Side-chain replacements in an antibody Fv against the ribonuclease P protein

The target was the protein component of ribonuclease P from Flavobacteriales, part of the enzyme that trims the 5′ ends of precursor tRNAs. The site addressed by the antibody Fv combined one face of a helix with a neighbouring strand and loops, a surface of lysines, aromatic rings and small side chains.

Target sequence, possibly a single domain: MPETPSFSFSKSERLKSKKLIEATFAAGQKFKAWPLVAKSMEAELPDDVRCQTLVSVSKRSFKRAVDRNRIKRLMREAWRLHKHTAYAALQKHEKQRALVLIYVGKELPTFEGMQASMQTLIAKMIEALEAPEPPQADPQNHG

Starting Fv: VH: QITLKESGPTLVKPTQTLTLTCTVSGFDLSNYIFHWIRQPPGKALEWLGVIGPFGYTYYNAAFMSRLTITKDNSKNQVVLTMNNMDPVDTATYYCAREGGQIYALLYWGQGTLVTVSS VL: DIQMTQSPSSLSASVGDRVTITCKASQDIEDDLAWYQQKPGKAPKLLIYDASTRVTGVPDRFSGSGYGTDFTFTISSLQPEDIATYFCQQYFDVPQTFGQGTKLEIK

Predicted structure:
């Protein structure tokens, strides 16, 4: 049975370490599902925490703080609703991750669009956990 | 084995609505991200828009009021609808798919030429 | 929108020659850059993605390099079957955009 989505995004689930944030932006594995980009990096976290997550929106793209805060709220909401699929995969593979979620769109998103992109992004991150070899130049056969 | 094929009318009159269908085979349509691109004769490729596996769409702002992209998983089809066609919209239209972990356009249909004239 | 400026627009070379095509992005696109080959009447074919990674099955004579705004595509030893138009494309931001193409001919 699937767990009921949690509306909480607890303090322990938030990525706060400045050093880890900078490393994740610089060297994290990139995943894309327009208008979202994720950077993800292996991390040592508390034993009961699978992932610590930061949401980000560029001041260059959105100059008004109210718009950036609205986008961040939508990102957190979509993450809260869908994060347990990611947590289950991380638990299965005994992994812990630092995660930065970046909004790269040029317009204010709808919540429906944010959710669809978040689900796609999570699916791609799970696929990468389940495929231990690096992607090759050859296209994958998914048939 | 993986194929994409565009189909639809080759001649459309100005102001009419174009509907093009991309039929796919050799993979599960529902898991991938699809793009529509066009190429006016002798000119550069123009990106039209994208549709993801969970229903998100995004359209090129130059066309966004005229474009709709949808999927029909049961028919293995991705559909482009473009309203209010004009002779400048004469082009070869392509559907294309991203790779699983390759974000560039790895698989392309053969393309279909659509001519817009009276 | 990110503008992709490709040069040269056309190029004539002999079999065996080294061919170099450049592409400049109007802003930093990291390595989100692809190179395509398009033969007359055919769809584009992806050769290089992420600026430098060759698609499996693409001959070793094709290569790409660059990061940020300046990108280079090279054919180390031109073959007769390489007659085509070559395009760069950025997929860093939407709308995705293409260079205008380089038409490659053999003398």
């Amino acid at each position: 049975m699937p767990e009921t989505p949690s509306f909480s995004f607890s303090k322990s689930e938030r990525l706060k370490s400045k050093k880890l944030i900078e490393a994740t932006f610089a060297a994290g594995q990139k995943f894309k599902a327009w208008p979202l980009v994720a950077k993800s990096m292996e991390a040592e976290l508390p034993d009961d925490v699978r992932c610590q997550t930061l949401v980000s929106v560029s001041k260059r793209s959105f100059k008004r703080a109210v718009d950036r805060n609205r986008i961040k709220r939508l990102m957190r909401e979509a993450w809260r609703l869908h994060k347990h699929t990611a947590y289950a995969a991380l638990q299965k593979h005994e992994k812990q991750r630092a995660l930065v979620l970046i909004y790269v769109g040029k317009e204010l998103p709808t919540f429906e669009g944010m959710q669809a992109s978040m689900q796609t992004l999570i699916a791609k991150m799970i696929e990468a956990l389940e495929a231990p070899e690096p992607p090759q130049a050859d296209p994958q056969n998914h048939g | 084995q993986i194929t994409l094929k565009e189909s639809g009318p080759t001649l459309v009159k100005p102001t009419q609505t174009l509907t093009l269908t991309c039929t796919v085979s050799g993979f599960d349509l529902s898991n991938y991200i699809f793009h529509w691109i066009r190429q006016p004769p002798g000119k550069a490729l123009e990106w039209l828009g994208v549709i993801g596996p969970f229903g998100y769409t995004y359209y090129n702002a130059a066309f966004m009021s005229r474009l709709t992209i949808t999927k029909d998983n049961s028919k293995n089809q991705v559909v482009l609808t473009m309203n209010n066609m004009d002779p400048v919209d004469t082009a070869t239209y392509y559907c294309a798919r991203e790779g699983g972990q390759i974000y560039a356009l790895l698989y392309w249909g053969q393309g279909t030429l659509v001519t817009v004239s009276s | 929108d990110i503008q992709m400026t490709q040069s040269p627009s056309s190029l004539s070379a002999s079999v065996g020659d080294r061919v170099t095509i450049t592409c400049k992005a109007s802003q930093d696109i990291e390595d989100d850059l692809a190179w395509y080959q398009q033969k007359p009447g055919k769809a584009p074919k992806l050769l290089i993605y992420d600026a430098s990674t060759r698609v499996t099955g693409v001959p070793d004579r094709f290569s790409g390099s660059g990061y940020g705004t300046d990108f280079t595509f090279t054919i180390s030893s031109l073959q007769p079957e390489d007659i085509a138009t070559y395009f760069c494309q950025q997929y860093f931001d939407v709308p995705q955009t293409f260079g205008q193409g380089t038409k490659l001919e053999i003398k």

All structures and outcomes described here were computed, so each change in binding is a prediction rather than a measurement. Antibody residues are marked HC for the heavy chain or LC for the light chain, and unmarked residues belong to the target. Numbering runs sequentially along each chain and follows no antibody scheme.

In the starting model, HC Pro53, HC Phe54 and HC Tyr56 of CDR-H2 lay against the target helix around Thr120, while CDR-H3 reached Lys124, Glu127 and the strand. Acidic LC residues paired with Lys30, Lys32 and Lys106, and both chains touched Trp34. Each mutant was made from, and compared with, the best design so far, called the incumbent.

LC R54N left the ranking about where it was. Neither arginine nor asparagine at this CDR-L2 position held a steady contact with the target, so although the pose shifted, removing the charge broke no lasting pairing. The starting design remained the incumbent.

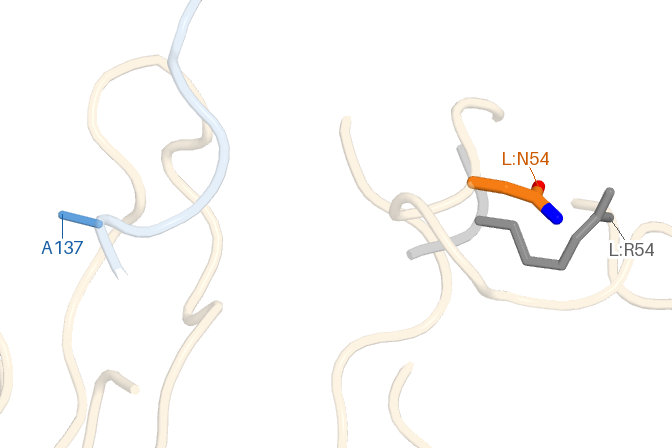
LC R54N is shown with target Ala137, with the old side chain in gray, the new one in orange and the target in blue. These views use one predicted model apiece and draw its polar contacts as dashes; the discussion ignores those that don't recur across predictions.

LC V94E was predicted to impair binding severely and was dropped. In CDR-L3, the valine had rested against Trp34 and made a backbone hydrogen bond to Lys106. The mutant could not be placed reliably, so its contacts were unknown, but a carboxylate would plausibly be costly to strip of water beside an indole ring.

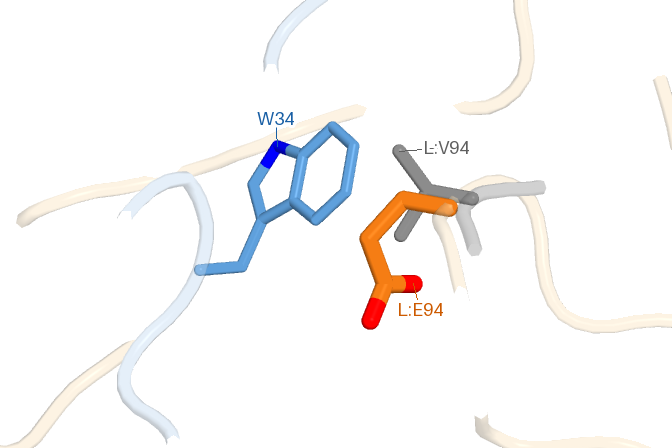
LC V94E is shown with target Trp34, with the mutant laid onto the earlier design's pose.

With HC F54V, predicted affinity fell sharply, and the phenylalanine stayed. Its ring had covered Ala116, Gln119 and Thr120 on the helix, whereas the mutant gave no trustworthy pose. Valine is also hydrophobic, which suggested that the position needed the reach and flat face of the larger residue.

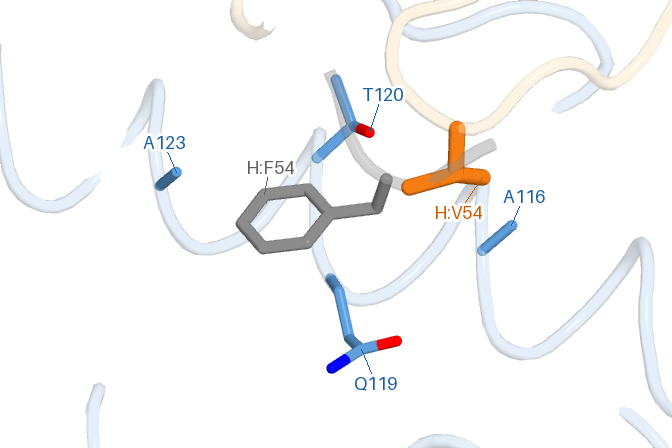
HC F54V is shown with target Ala116, Gln119, Thr120 and Ala123.

The HC Q101A mutant ranked lower and was set aside. The glutamine, in CDR-H3, had formed a hydrogen bond with Glu127, which a methyl group cannot do. Loss of that bond was a likely cause, although the mutant's placement was too uncertain to confirm it.

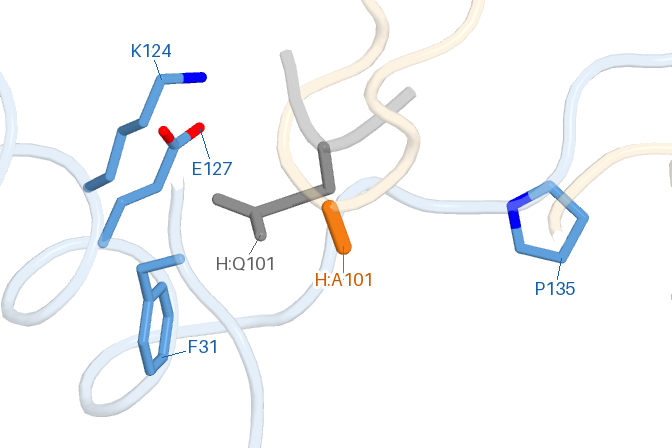
HC Q101A is shown with target Phe31, Lys124, Glu127 and Pro135.

Predicted binding was essentially unchanged by HC Y56A, which was not kept. The tyrosine had lain on Ala116, Ser117 and Thr120; in a shifted pose, the alanine only grazed Trp34 and Pro35. HC Phe54 parted from Gln119 and Thr120, and HC Glu98 lost its salt bridge to Lys124. In exchange, HC Ile33 met Ala33, HC Tyr58 met Lys106, and LC Glu30 paired with Lys39. These gains may have offset the losses.

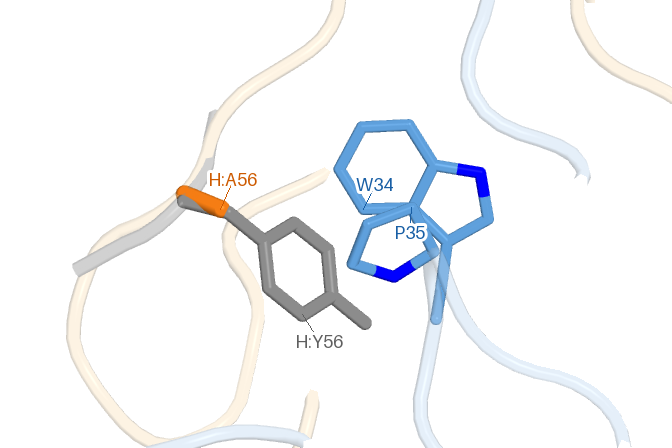
HC Y56A is shown with target Trp34 and Pro35, with the old binder laid onto the new pose.

HC L106Y ranked about level with the incumbent and did not displace it. The leucine, in CDR-H3, had no persistent target contact, and the tyrosine merely brushed Ala137. As the pose moved, HC Ile33 gained Ala33 and Trp34, and HC Val50 also reached Trp34. However, HC Phe54 left Gln119 and Thr120, and LC Val94 lost its backbone bond to Lys106, in what seemed an even trade.

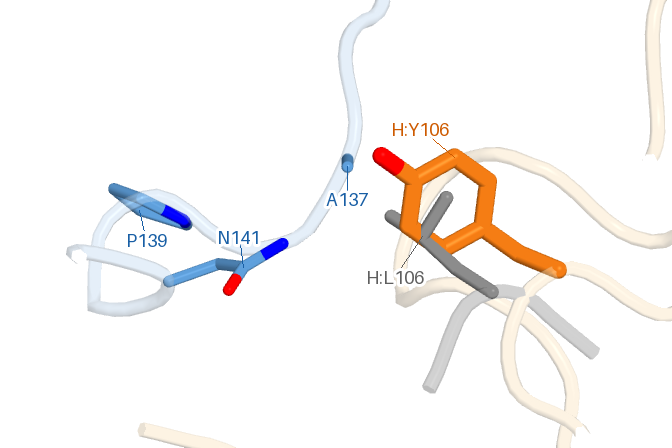
HC L106Y is shown with target Ala137, Pro139 and Asn141.

HC P53M was predicted to improve binding, and this mutant became the incumbent. Proline had touched only Thr120, whereas methionine, with a shift in pose, extended to Lys124 as well. A long, flexible, nonpolar side chain can lie along the methylene groups of a lysine, and covering this next turn of the helix probably accounted for the gain.

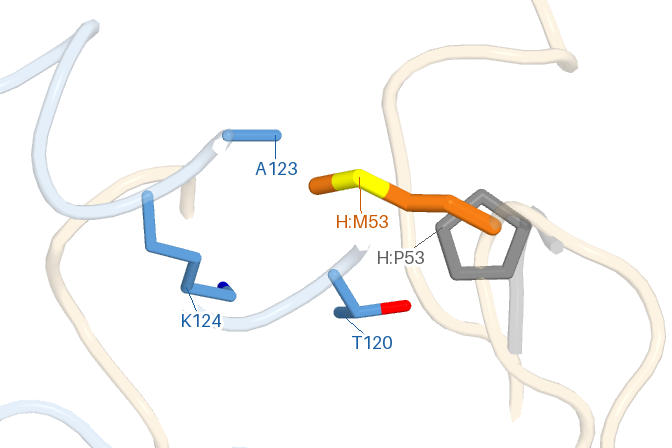
HC P53M is shown with target Thr120, Ala123 and Lys124.

Predicted affinity rose greatly with HC Y56H, which was carried forward alongside HC Met53. In the incumbent's pose the tyrosine sat against Gly113 and Ala116, and histidine kept the same partners. Elsewhere, HC Ile33 lost contact with Thr120, HC Glu98 its salt bridge to Lys124, and HC Tyr103 its hydrogen bond to the Lys32 backbone. The contacts therefore did not explain the result, though a smaller ring might have fitted more easily against such small residues.

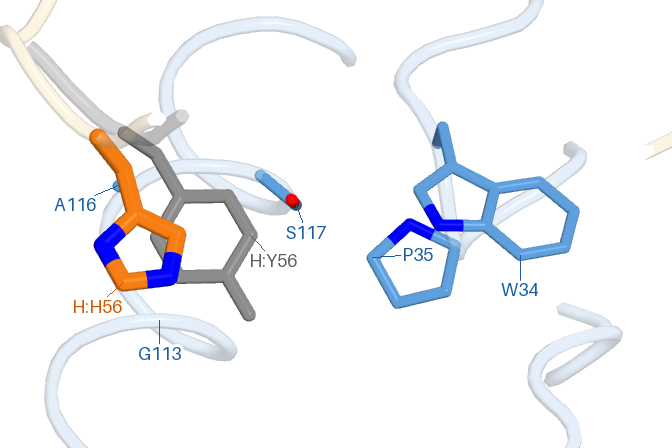
HC Y56H is shown with target Trp34, Pro35, Gly113, Ala116 and Ser117.

The replacement HC T57P ranked higher and joined the incumbent. Neither residue made steady contact with the target, but the pose shifted, HC Ile33 regained Thr120, and HC Met53 added Ala123. Proline restricts the backbone, so it may have acted indirectly by shaping CDR-H2 to suit the helix.

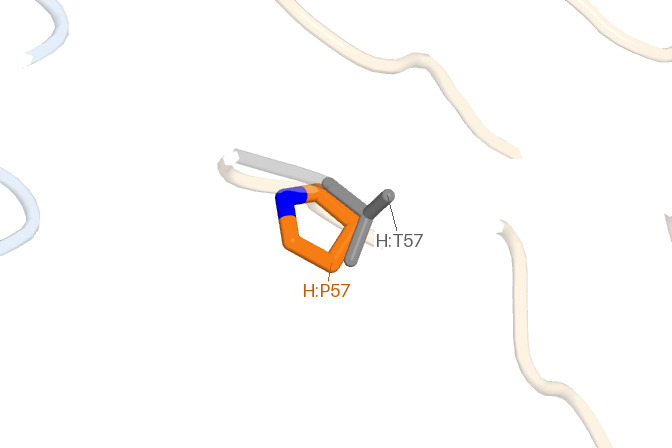
HC T57P is shown with no target residue close enough to be drawn.

LC R54W made no appreciable difference to predicted binding, and the arginine was retained. The pose shifted, but tryptophan found no stable partner on the target. Taken with the asparagine mutant, this suggested a position outside the working interface, where size and charge mattered little.

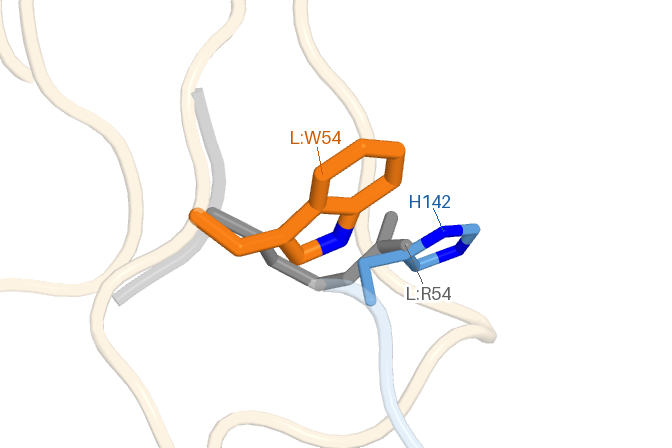
LC R54W is shown with target His142.

HC Q101Y ranked far worse and was discarded. In the incumbent, the glutamine formed hydrogen bonds with both Glu127 and the backbone of Lys124. Tyrosine instead lay against Phe31, Glu127, Ala128 and Pro134 and bonded to the Ala128 backbone, while HC Gly99 lost its backbone bond to Lys124. The broader contact apparently could not make up for the polar network it displaced, a reading consistent with the alanine mutant.

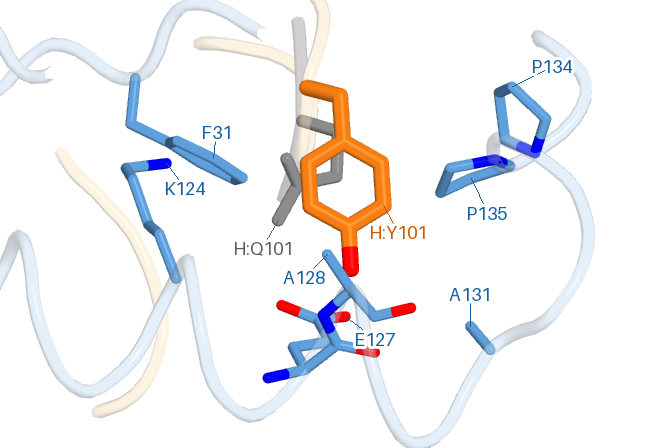
HC Q101Y is shown with target residues including Phe31, Lys124, Glu127, Ala128 and Pro134.

Predicted binding was weaker for the reversion HC M53P, so methionine stayed. It had spanned Thr120, Ala123 and Lys124, whereas proline reached Thr120 alone. The pose also shifted, and the backbone bond from HC Gly99 to Lys124 disappeared. The longer side chain thus seemed to remain useful with HC His56 and HC Pro57 in place.

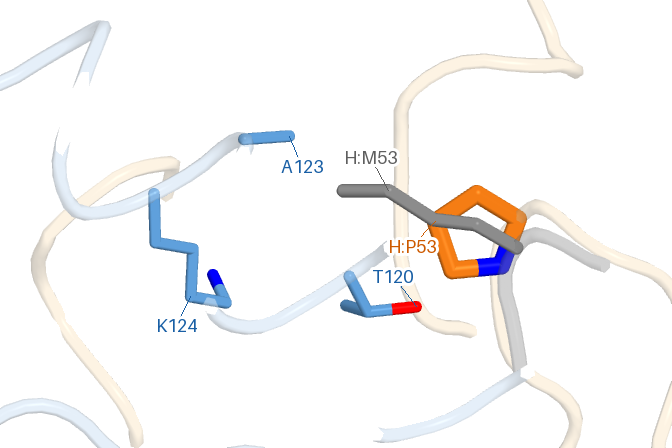
HC M53P is shown with target Thr120, Ala123 and Lys124.

LC D93S brought a steep fall in predicted affinity and was not adopted. The aspartate, in CDR-L3, had formed a salt bridge with Lys106; the serine touched Gln29 in a different pose. Serine is small and polar but uncharged, so the ion pair had probably helped to fix the orientation of the Fv.

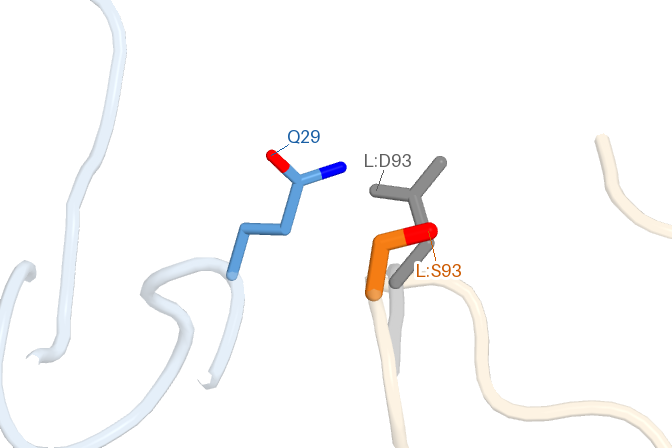
LC D93S is shown with target Gln29, with the old binder laid onto the new pose.

The reversion HC H56Y ranked much lower, leaving the incumbent in place. Histidine had rested on Gly113 and Ala116, but the mutant docked differently, with tyrosine against Lys18, Lys19 and Glu22 and a backbone hydrogen bond to Glu22. This agreed with the earlier preference for histidine. Tyrosine had occupied the original site in previous designs, however, so bulk alone was an incomplete explanation.

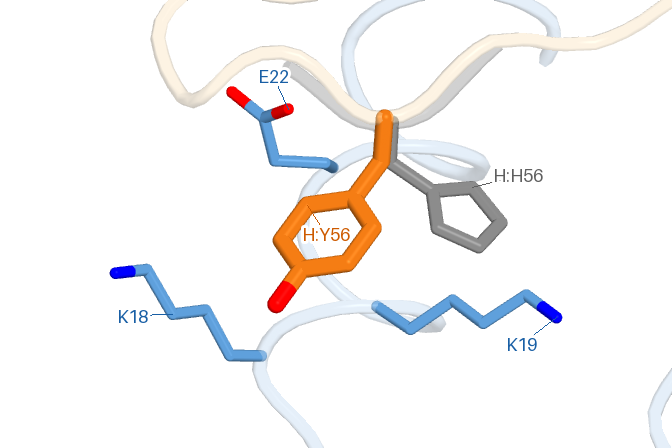
HC H56Y is shown with target Lys18, Lys19 and Glu22, with the old binder laid onto the new pose.

The best design of the series carried HC P53M, HC Y56H and HC T57P, all in CDR-H2. It ranked far above the start, and its interface was predicted with confidence.

Final Fv: VH: QITLKESGPTLVKPTQTLTLTCTVSGFDLSNYIFHWIRQPPGKALEWLGVIGMFGHPYYNAAFMSRLTITKDNSKNQVVLTMNNMDPVDTATYYCAREGGQIYALLYWGQGTLVTVSS VL: DIQMTQSPSSLSASVGDRVTITCKASQDIEDDLAWYQQKPGKAPKLLIYDASTRVTGVPDRFSGSGYGTDFTFTISSLQPEDIATYFCQQYFDVPQTFGQGTKLEIK

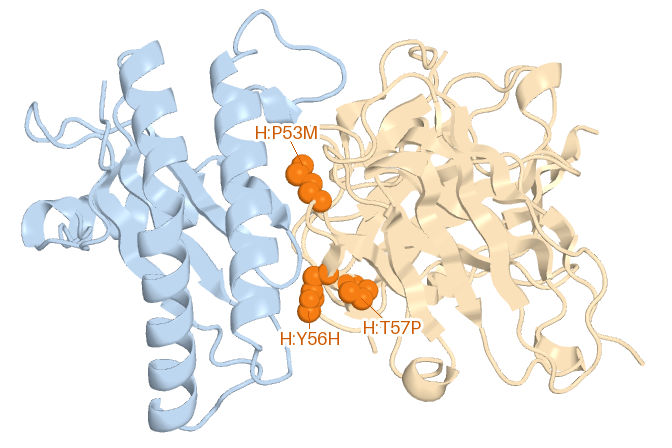
The whole final complex is shown with the target in pale blue, the binder in pale orange and the side chains that differ from the start as orange spheres.

Along the target helix, the predictions favored a long nonpolar side chain at HC position 53, a phenyl ring at HC position 54, and histidine facing Gly113 and Ala116 from HC position 56, supported by the noncontacting HC Pro57. Farther along, they favored the amide of HC Gln101 for hydrogen bonds to Glu127 and the Lys124 backbone. At the target loops, they favored nonpolar LC Val94 beside Trp34 and acidic LC Asp93 opposite Lys106. The final model also placed HC Tyr58 on Trp34 and Pro35, HC Tyr103 on Phe31, Lys32 and Lys124, and the acidic LC residues 30 to 32 against the strand's lysines, although none of these was varied.

The predictions disfavored shrinking HC Met53 or HC Phe54, returning HC His56 to tyrosine, exchanging HC Gln101 for alanine or tyrosine, adding a negative charge beside Trp34, and removing the one opposite Lys106. Larger rings at the peripheral LC position 54 and HC position 106 offered no predicted benefit.